Side-chain replacements in a nanobody designed against an Actinomycetes peptidase

The target is a peptidase from Actinomycetes, possibly a single domain of it.

Target sequence: MQLPQWLARFNRHVTNPIQRIWAGWAPTFGILEHVGRKSGKHYRTPLSVFGTDEGVAILLTYGPDRDWLKNLTAAGTADMRRHGKTIRVTDPRVVPRDEAVARVRGPIRKVLARLPFEQAVLLRRV

Starting nanobody, numbered sequentially along the chain: EVQLVESGGGLVKPGGSLRLSCAASGFTSPPLIMAWFRQAPGKEREFVSAILIQGITLYVDSVKGRFTISRDNAKNSLYLQMNSLRAEDTAVYYCAALSIDLDTEKYYGYWGQGTLVTVSS

Predicted starting complex, target first:
């Protein structure tokens, strides 16, 4: 499939350098859908998400005291938008860095191993 | 309307320090990435540093160890602490952000108007 010539030239001119940086990181992006454990309100939280053998790992770069993690833990399960699809995740477990790195699959593991984080949440895909 | 406004530029001697600020307004949710770029006269705009959602930081090699990016999500502000400044750091510094509309999953990029940093004897 061939793009129209004006669109190809237009795309060259509208390519934003910050989008180029993001394109290298976009595979690590996900949106967690979670429900407030007291309020019942629905929230959507953008997070750094890495694929693992059984599901996903979410980085806890700000530590485990996060409302989204408390909500996920109370519900036990949640939906996540990732790679243009909705997946179901369950069984959240806070783990140390080395365990999270060991479970991440593919070349992105080398990137993860260089990041400054101490803990992650492992989740199993249903 | 999203706006990014840089401040903190100025004239400084080699070896000196400056702290740049970027006040962000009009975002409905925190940006996925906020970044500093710079443009020296006659050169293309170049990447300096970025901070991603959840606090992952990135730096171009030439500024590692000298520059520190940080973000205050409560104030929706981005900072760049620039130490050990060199003449080659002279440029207009631009704040940039990338957001996502969580409902449509479309991406939007934004630029500030820049703040001038001059490192000169």
């Amino acid at each position: 499939m061939q793009l129209p010539q004006w669109l190809a030239r237009f795309n060259r001119h509208v390519t934003n350098p910050i989008q180029r940086i993001w394109a290298g990181w976009a595979p690590t992006f996900g949106i967690l859908e979670h429900v407030g454990r007291k309020s019942g309100k629905h929230y959507r939280t953008p997070l750094s998400v890495f694929g693992t053998d059984e599901g996903v790992a979410i980085l806890l770069t700000y530590g485990p005291d996060r409302d989204w993690l408390k909500n996920l833990t109370a519900a036990g399960t949640a939906d996540m938008r990732r790679h243009g699809k909705t997946i179901r995740v369950t069984d959240p477990r806070v783990v140390p860095r080395d365990e999270a790195v060991a479970r991440v699959r593919g070349p992105i593991r080398k990137v993860l191993a260089r990041l400054p984080f101490e803990q992650a949440v492992l989740l199993r895909r249903v | 309307e999203v706006q990014l406004v840089e401040s903190g530029g100025g004239l400084v001697k080699p070896g000196g320090s400056l702290r740049l600020s970027c006040a962000a307004s009009g975002f409905t949710s925190p940006p996925l990435i906020m970044a500093w770029f710079r443009q020296a006269p006659g050169k293309e705009r170049e990447f300096v540093s970025a901070i991603l959602i959840q606090g992952i930081t990135l730096y171009v090699d030439s500024v590692k160890g000298r520059f520190t990016i940080s973000r205050d999500n409560a104030k929706n502000s981005l900072y760049l602490q620039m130490n050990s400044l060199r003449a080659e750091d002279t440029a207009v510094y631009y704040c940039a952000a990338l957001s996502i509309d969580l409902d449509t999953e479309k991406y939007y990029g934004y630029w500030g108007q820049g703040t001038l940093v001059t490192v000169s004897s």

All structures and changes in binding described here are computed, not measured.

Our model suggests that changing binder glycine 55 to isoleucine and tyrosine 107 to arginine enhances recognition of the target. In CDR2, position 55 trades a backbone hydrogen bond with target Tyr62 for packing against Thr61, Leu115 and Pro116, a largely nonpolar patch suited to isoleucine. In CDR3, Arg107 lies against target Trp22, whereas tyrosine only grazed Phe29. Either replacement may contribute, and both enter the working design.

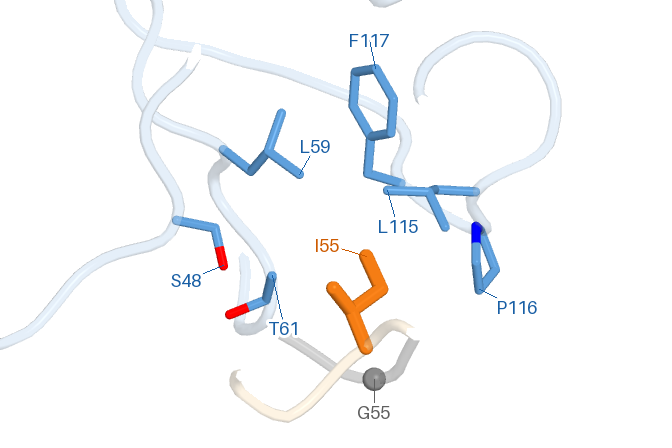
Glycine 55 (gray) to isoleucine (orange), with target Thr61, Leu115 and Pro116 (blue). Here and below, any dashes link polar atoms that lie close in one sampled model; the text counts only contacts that most of the models share.

Changing leucine 52 to histidine, glutamine 54 to tyrosine and leucine 98 to phenylalanine is likely a setback. Phe98 additionally reaches target Trp6, but His52 loses target Ile21 and Tyr54 gives up a hydrogen bond to target Tyr62. The binder shifts, and these losses may outweigh the added packing.

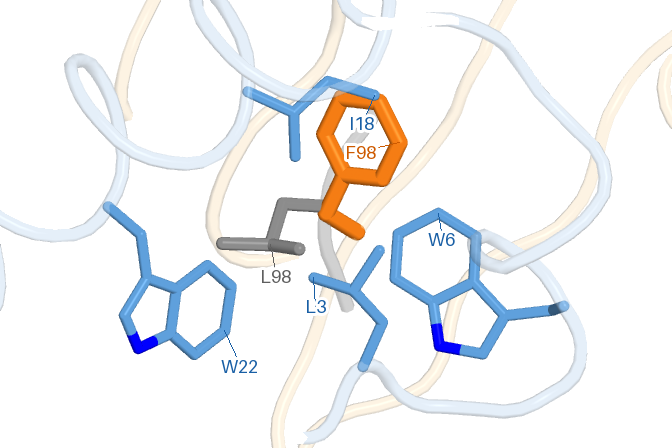
Leucine 98 to phenylalanine, with target Trp6, Ile18 and Trp22.

The binding prediction for alanine 97 to isoleucine, leucine 102 to glycine and glutamate 105 to arginine is a large loss. The candidate cannot be placed reliably, so only the former contacts offer clues. Glycine removes the side chain that covered target Ile31 and Pro46, while arginine brings positive charge where glutamate paired with target Arg44 and Arg81.

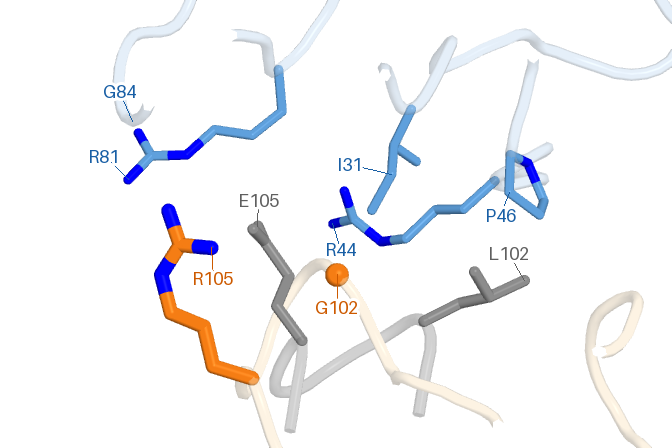
Glutamate 105 to arginine and leucine 102 to glycine, with target Ile31, Arg44, Pro46 and Arg81.

Changing leucine 102 to phenylalanine, glutamate 105 to alanine and tyrosine 108 to leucine makes predicted binding much weaker. Again, no dependable arrangement emerges. Alanine cannot form the salt bridges to target Arg44 and Arg81, and a rigid ring may fit poorly where leucine met target Ile31 and Pro46.

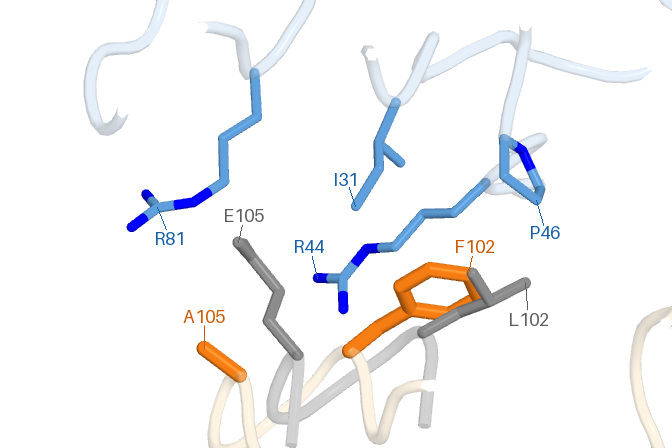
Leucine 102 to phenylalanine and glutamate 105 to alanine, with target Ile31, Arg44, Pro46 and Arg81.

In the working design, changing leucine 32 to isoleucine, isoleucine 53 to leucine and glutamate 105 to tyrosine seems favorable to modelled binding. With altered branching and a shifted binder, Ile32 gains target Pro46, while Leu53 exchanges target Thr28 for Pro46 and Leu47. Tyr105 still rests on target Ile31 and Arg81 without the salt bridges, and binder Asp103 now pairs with target Arg44, perhaps compensating. Binder Arg107 also gains a hydrogen bond to target Gln19. All three replacements are kept.

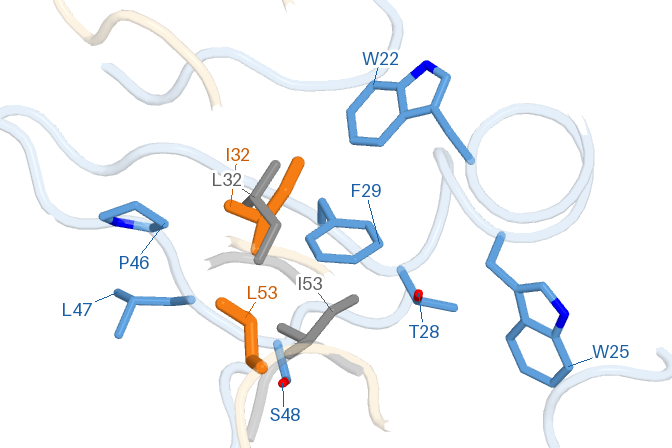
Isoleucine 53 to leucine and leucine 32 to isoleucine, with target Phe29, Pro46, Leu47 and Ser48.

Our model suggests that changing aspartate 103 to tyrosine, tyrosine 105 to arginine and arginine 107 to asparagine greatly hinders recognition. The candidate has no trustworthy placement. Plausible causes include loss of the salt bridge to target Arg44, positive charge beside target Arg81, and a shorter side chain over target Trp22.

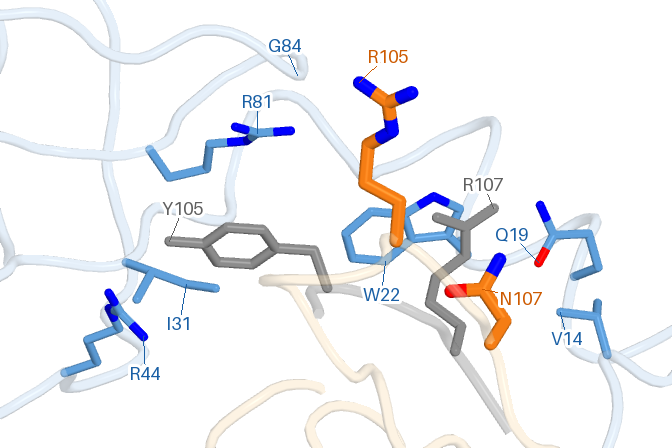
Arginine 107 to asparagine and tyrosine 105 to arginine, with target Gln19, Trp22, Arg44 and Arg81.

Changing serine 99 to alanine and glycine 109 to proline is predicted to be a setback. Neither original residue touches the target consistently, and Pro109 only brushes target Ile18. The contacts do not explain the result, although proline may constrain CDR3 unfavorably.

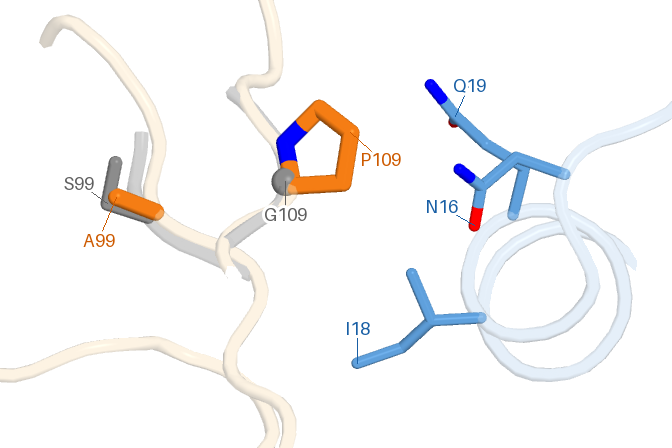
Glycine 109 to proline and serine 99 to alanine, with target Asn16, Ile18 and Gln19.

The computed result for isoleucine 55 to glycine, tyrosine 105 to aspartate and tyrosine 108 to glutamate is a loss. Asp105 forms a salt bridge with target Arg81, and position 108 stays out of steady contact. Glycine, however, gives up the packing against target Leu59, Thr61, Leu115 and Pro116, which may cost more than the charge pair returns.

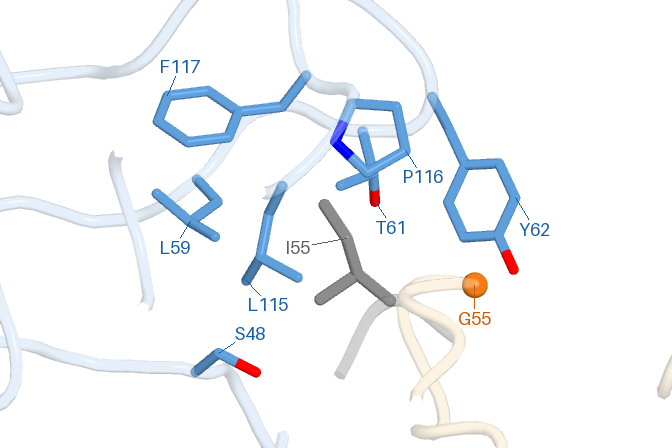
Isoleucine 55 to glycine, with target Leu59, Thr61, Leu115 and Pro116.

Changing arginine 107 to tyrosine and tyrosine 108 to glutamate makes expected binding much weaker. Tyr107 retains target Trp22 but loses the hydrogen bond to Gln19, while Glu108 finds no lasting partner. These modest differences do not fully account for so large a decline.

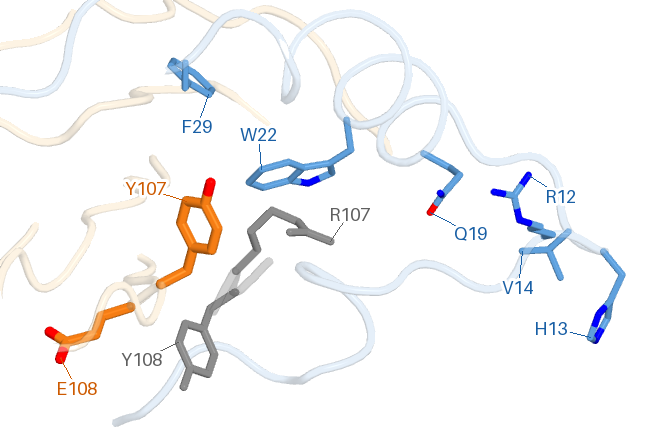
Arginine 107 to tyrosine and tyrosine 108 to glutamate, with target Gln19 and Trp22.

Changing isoleucine 33 to phenylalanine and arginine 107 to lysine appears unfavorable to predicted binding. Phe33 keeps target Ile18, Ile21 and Trp22 but loses Phe29, and Lys107 stays on target Trp22 without bonding to Gln19. Preserving nonpolar character and positive charge is apparently insufficient, so shape may matter at one or both sites.

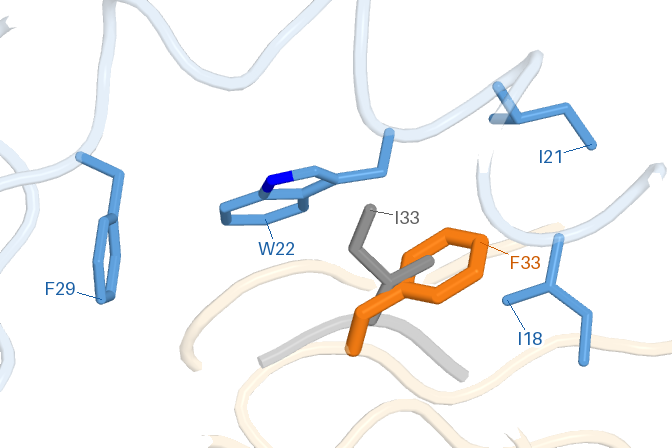
Isoleucine 33 to phenylalanine, with target Ile18, Ile21, Trp22 and Phe29.

Our model suggests that reverting leucine 53 to isoleucine and isoleucine 55 to glycine hinders recognition. Position 53 releases target Phe29 and Pro46, and Gly55 merely skims target Thr61 and Tyr62. Reduced nonpolar burial probably outweighs a new hydrogen bond from binder Gln54 to the backbone of target Ser48.

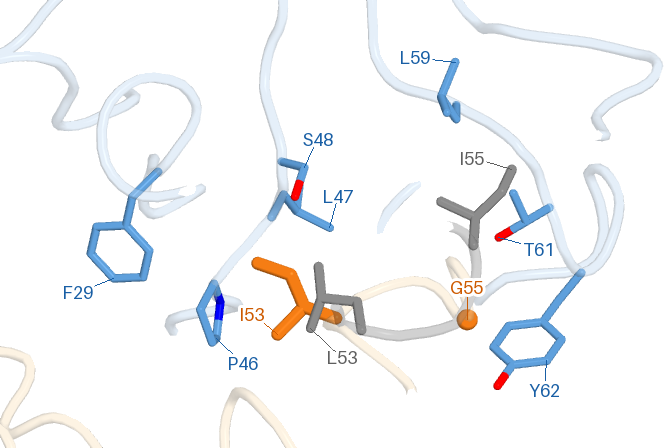
Leucine 53 to isoleucine and isoleucine 55 to glycine, with target Phe29, Pro46, Leu59 and Thr61.

Changing isoleucine 32 to leucine, glutamine 54 to asparagine and arginine 107 to phenylalanine is likely a major setback. Leu32 keeps the same partners and Asn54 hydrogen bonds to target Tyr62, but Phe107, though still on target Trp22, loses the bond to Gln19. The binder also moves, drawing its Leu53 off target Pro46 and Leu47. The result echoes the earlier aromatic replacement of Arg107, though neither candidate isolates it.

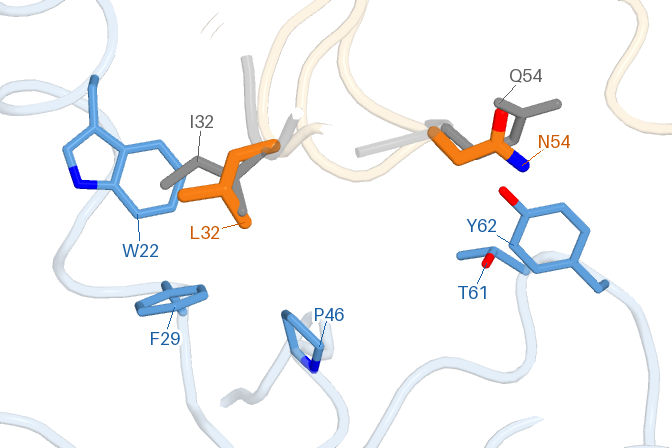
Isoleucine 32 to leucine and glutamine 54 to asparagine, with target Trp22, Phe29, Pro46 and Tyr62.

The binding prediction for proline 31 to isoleucine and aspartate 103 to asparagine is a gain. Binder Ile31 makes no stable contact, but its neighbor Pro30 now meets target Pro46, perhaps because CDR1 relaxes. Asn103 holds target Arg44 through a hydrogen bond instead of a salt bridge. Elsewhere, binder Ile55 reaches target Phe117, and Arg107 loses its bond to target Gln19. Both replacements join the working design.

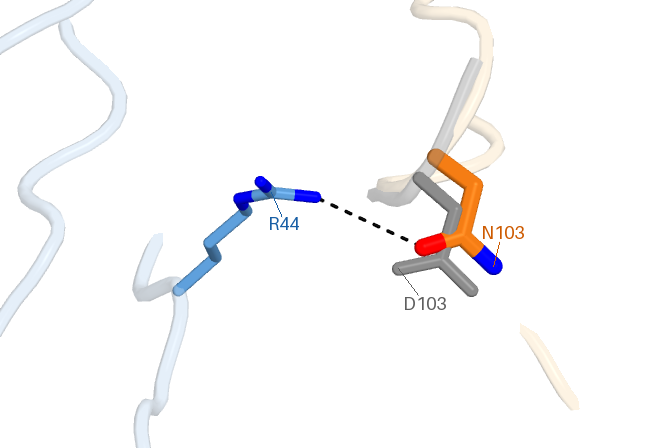
Aspartate 103 to asparagine, with target Arg44.

Changing isoleucine 33 to glutamate and leucine 52 to arginine makes computed binding far weaker. No reliable complex is obtained. The original side chains together cover target Ile18, Ile21, Trp22, Trp25 and Phe29, a hydrophobic surface where burying charges would probably be costly.

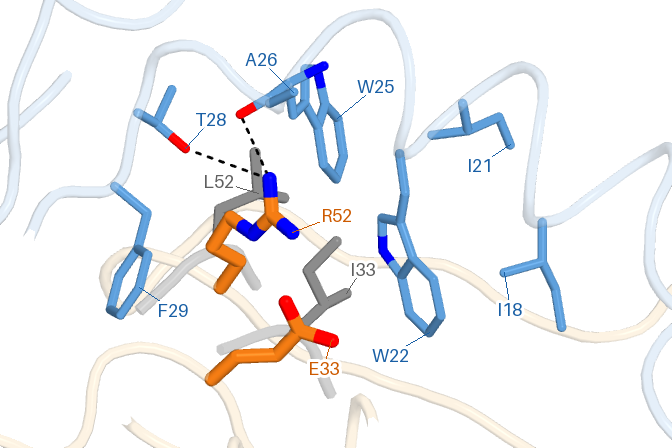
Leucine 52 to arginine and isoleucine 33 to glutamate, with target Ile18, Ile21, Trp22, Trp25 and Phe29.

Changing leucine 58 to threonine and tyrosine 108 to serine seems unfavorable to modelled binding. Thr58 still touches target Trp25 but offers less nonpolar surface, and position 108 has no steady partner before or after. An accompanying shift takes binder Ile33 and Leu52 off target Phe29, which may contribute.

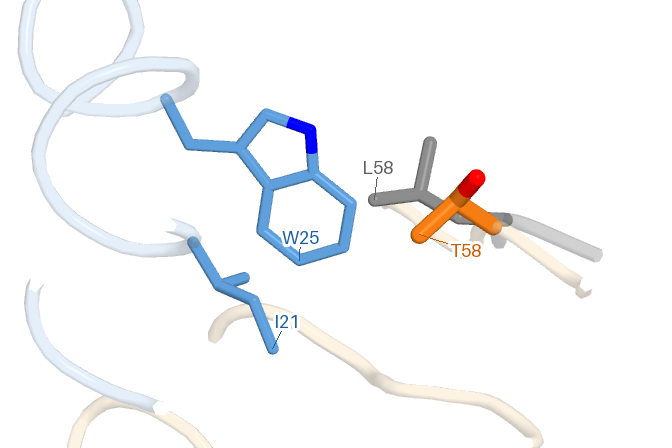
Leucine 58 to threonine, with target Ile21 and Trp25.

Our model suggests that changing leucine 52 to serine and tyrosine 110 to leucine severely hinders recognition. Ser52 keeps target Trp25 but loses Phe29, and Leu110 only grazes target Ile18. Binder Leu53 also leaves target Phe29 and Leu47, suggesting that a small polar residue supports this hydrophobic cluster poorly.

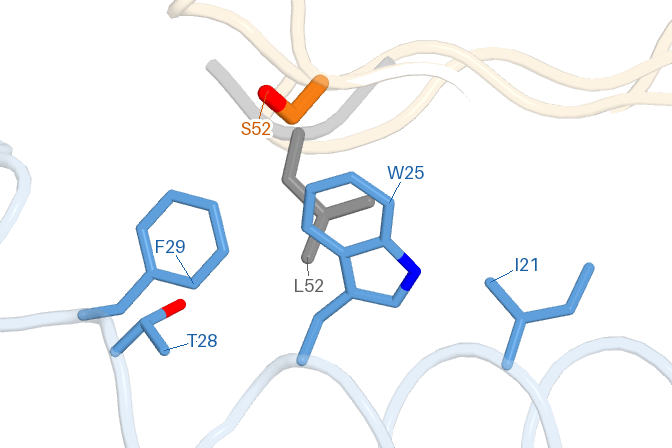
Leucine 52 to serine, with target Trp25 and Phe29.

The best design carries Ile31, Ile32, Leu53, Ile55, Asn103, Tyr105 and Arg107. It is predicted to bind far better than the starting nanobody, through a confidently modelled interface.

Final nanobody: EVQLVESGGGLVKPGGSLRLSCAASGFTSPIIIMAWFRQAPGKEREFVSAILLQIITLYVDSVKGRFTISRDNAKNSLYLQMNSLRAEDTAVYYCAALSIDLNTYKRYGYWGQGTLVTVSS

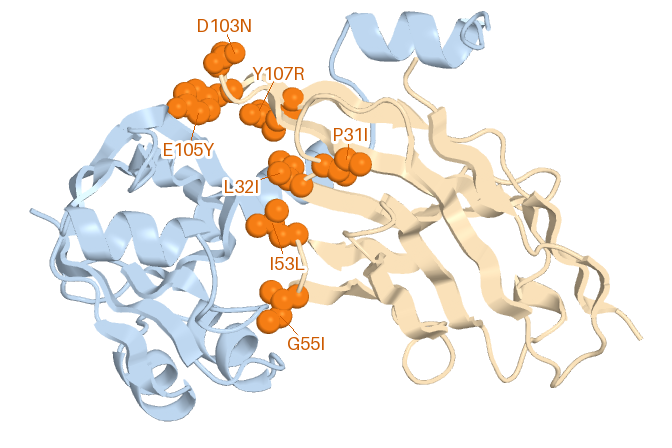
The final complex, with the target pale blue, the binder pale orange and side chains that differ from the start as orange spheres.

The predictions favor a mostly hydrophobic binding face, although every candidate combines replacements, so individual preferences are inferred. Binder Ile33, Leu52, Ile56, Leu58 and Leu98 cover the target's helical surface around Ile18, Ile21, Trp22 and Trp25. Binder Ile32 and Leu53 suit the target strands at Phe29 and Pro46, and Ile55 fills the patch around target Leu59 and Leu115.

Near target Arg44 and Arg81, the favored binder residues are leucine at 102, a hydrogen-bonding asparagine at 103 and tyrosine at 105, with no salt bridge required. The predictions also favor keeping Gln54 against target Tyr62 and Arg107 against target Trp22. They argue against charged or polar residues at binder positions 33 and 52, glycine at 55, arginine at 105, and replacement of Leu102 or Arg107.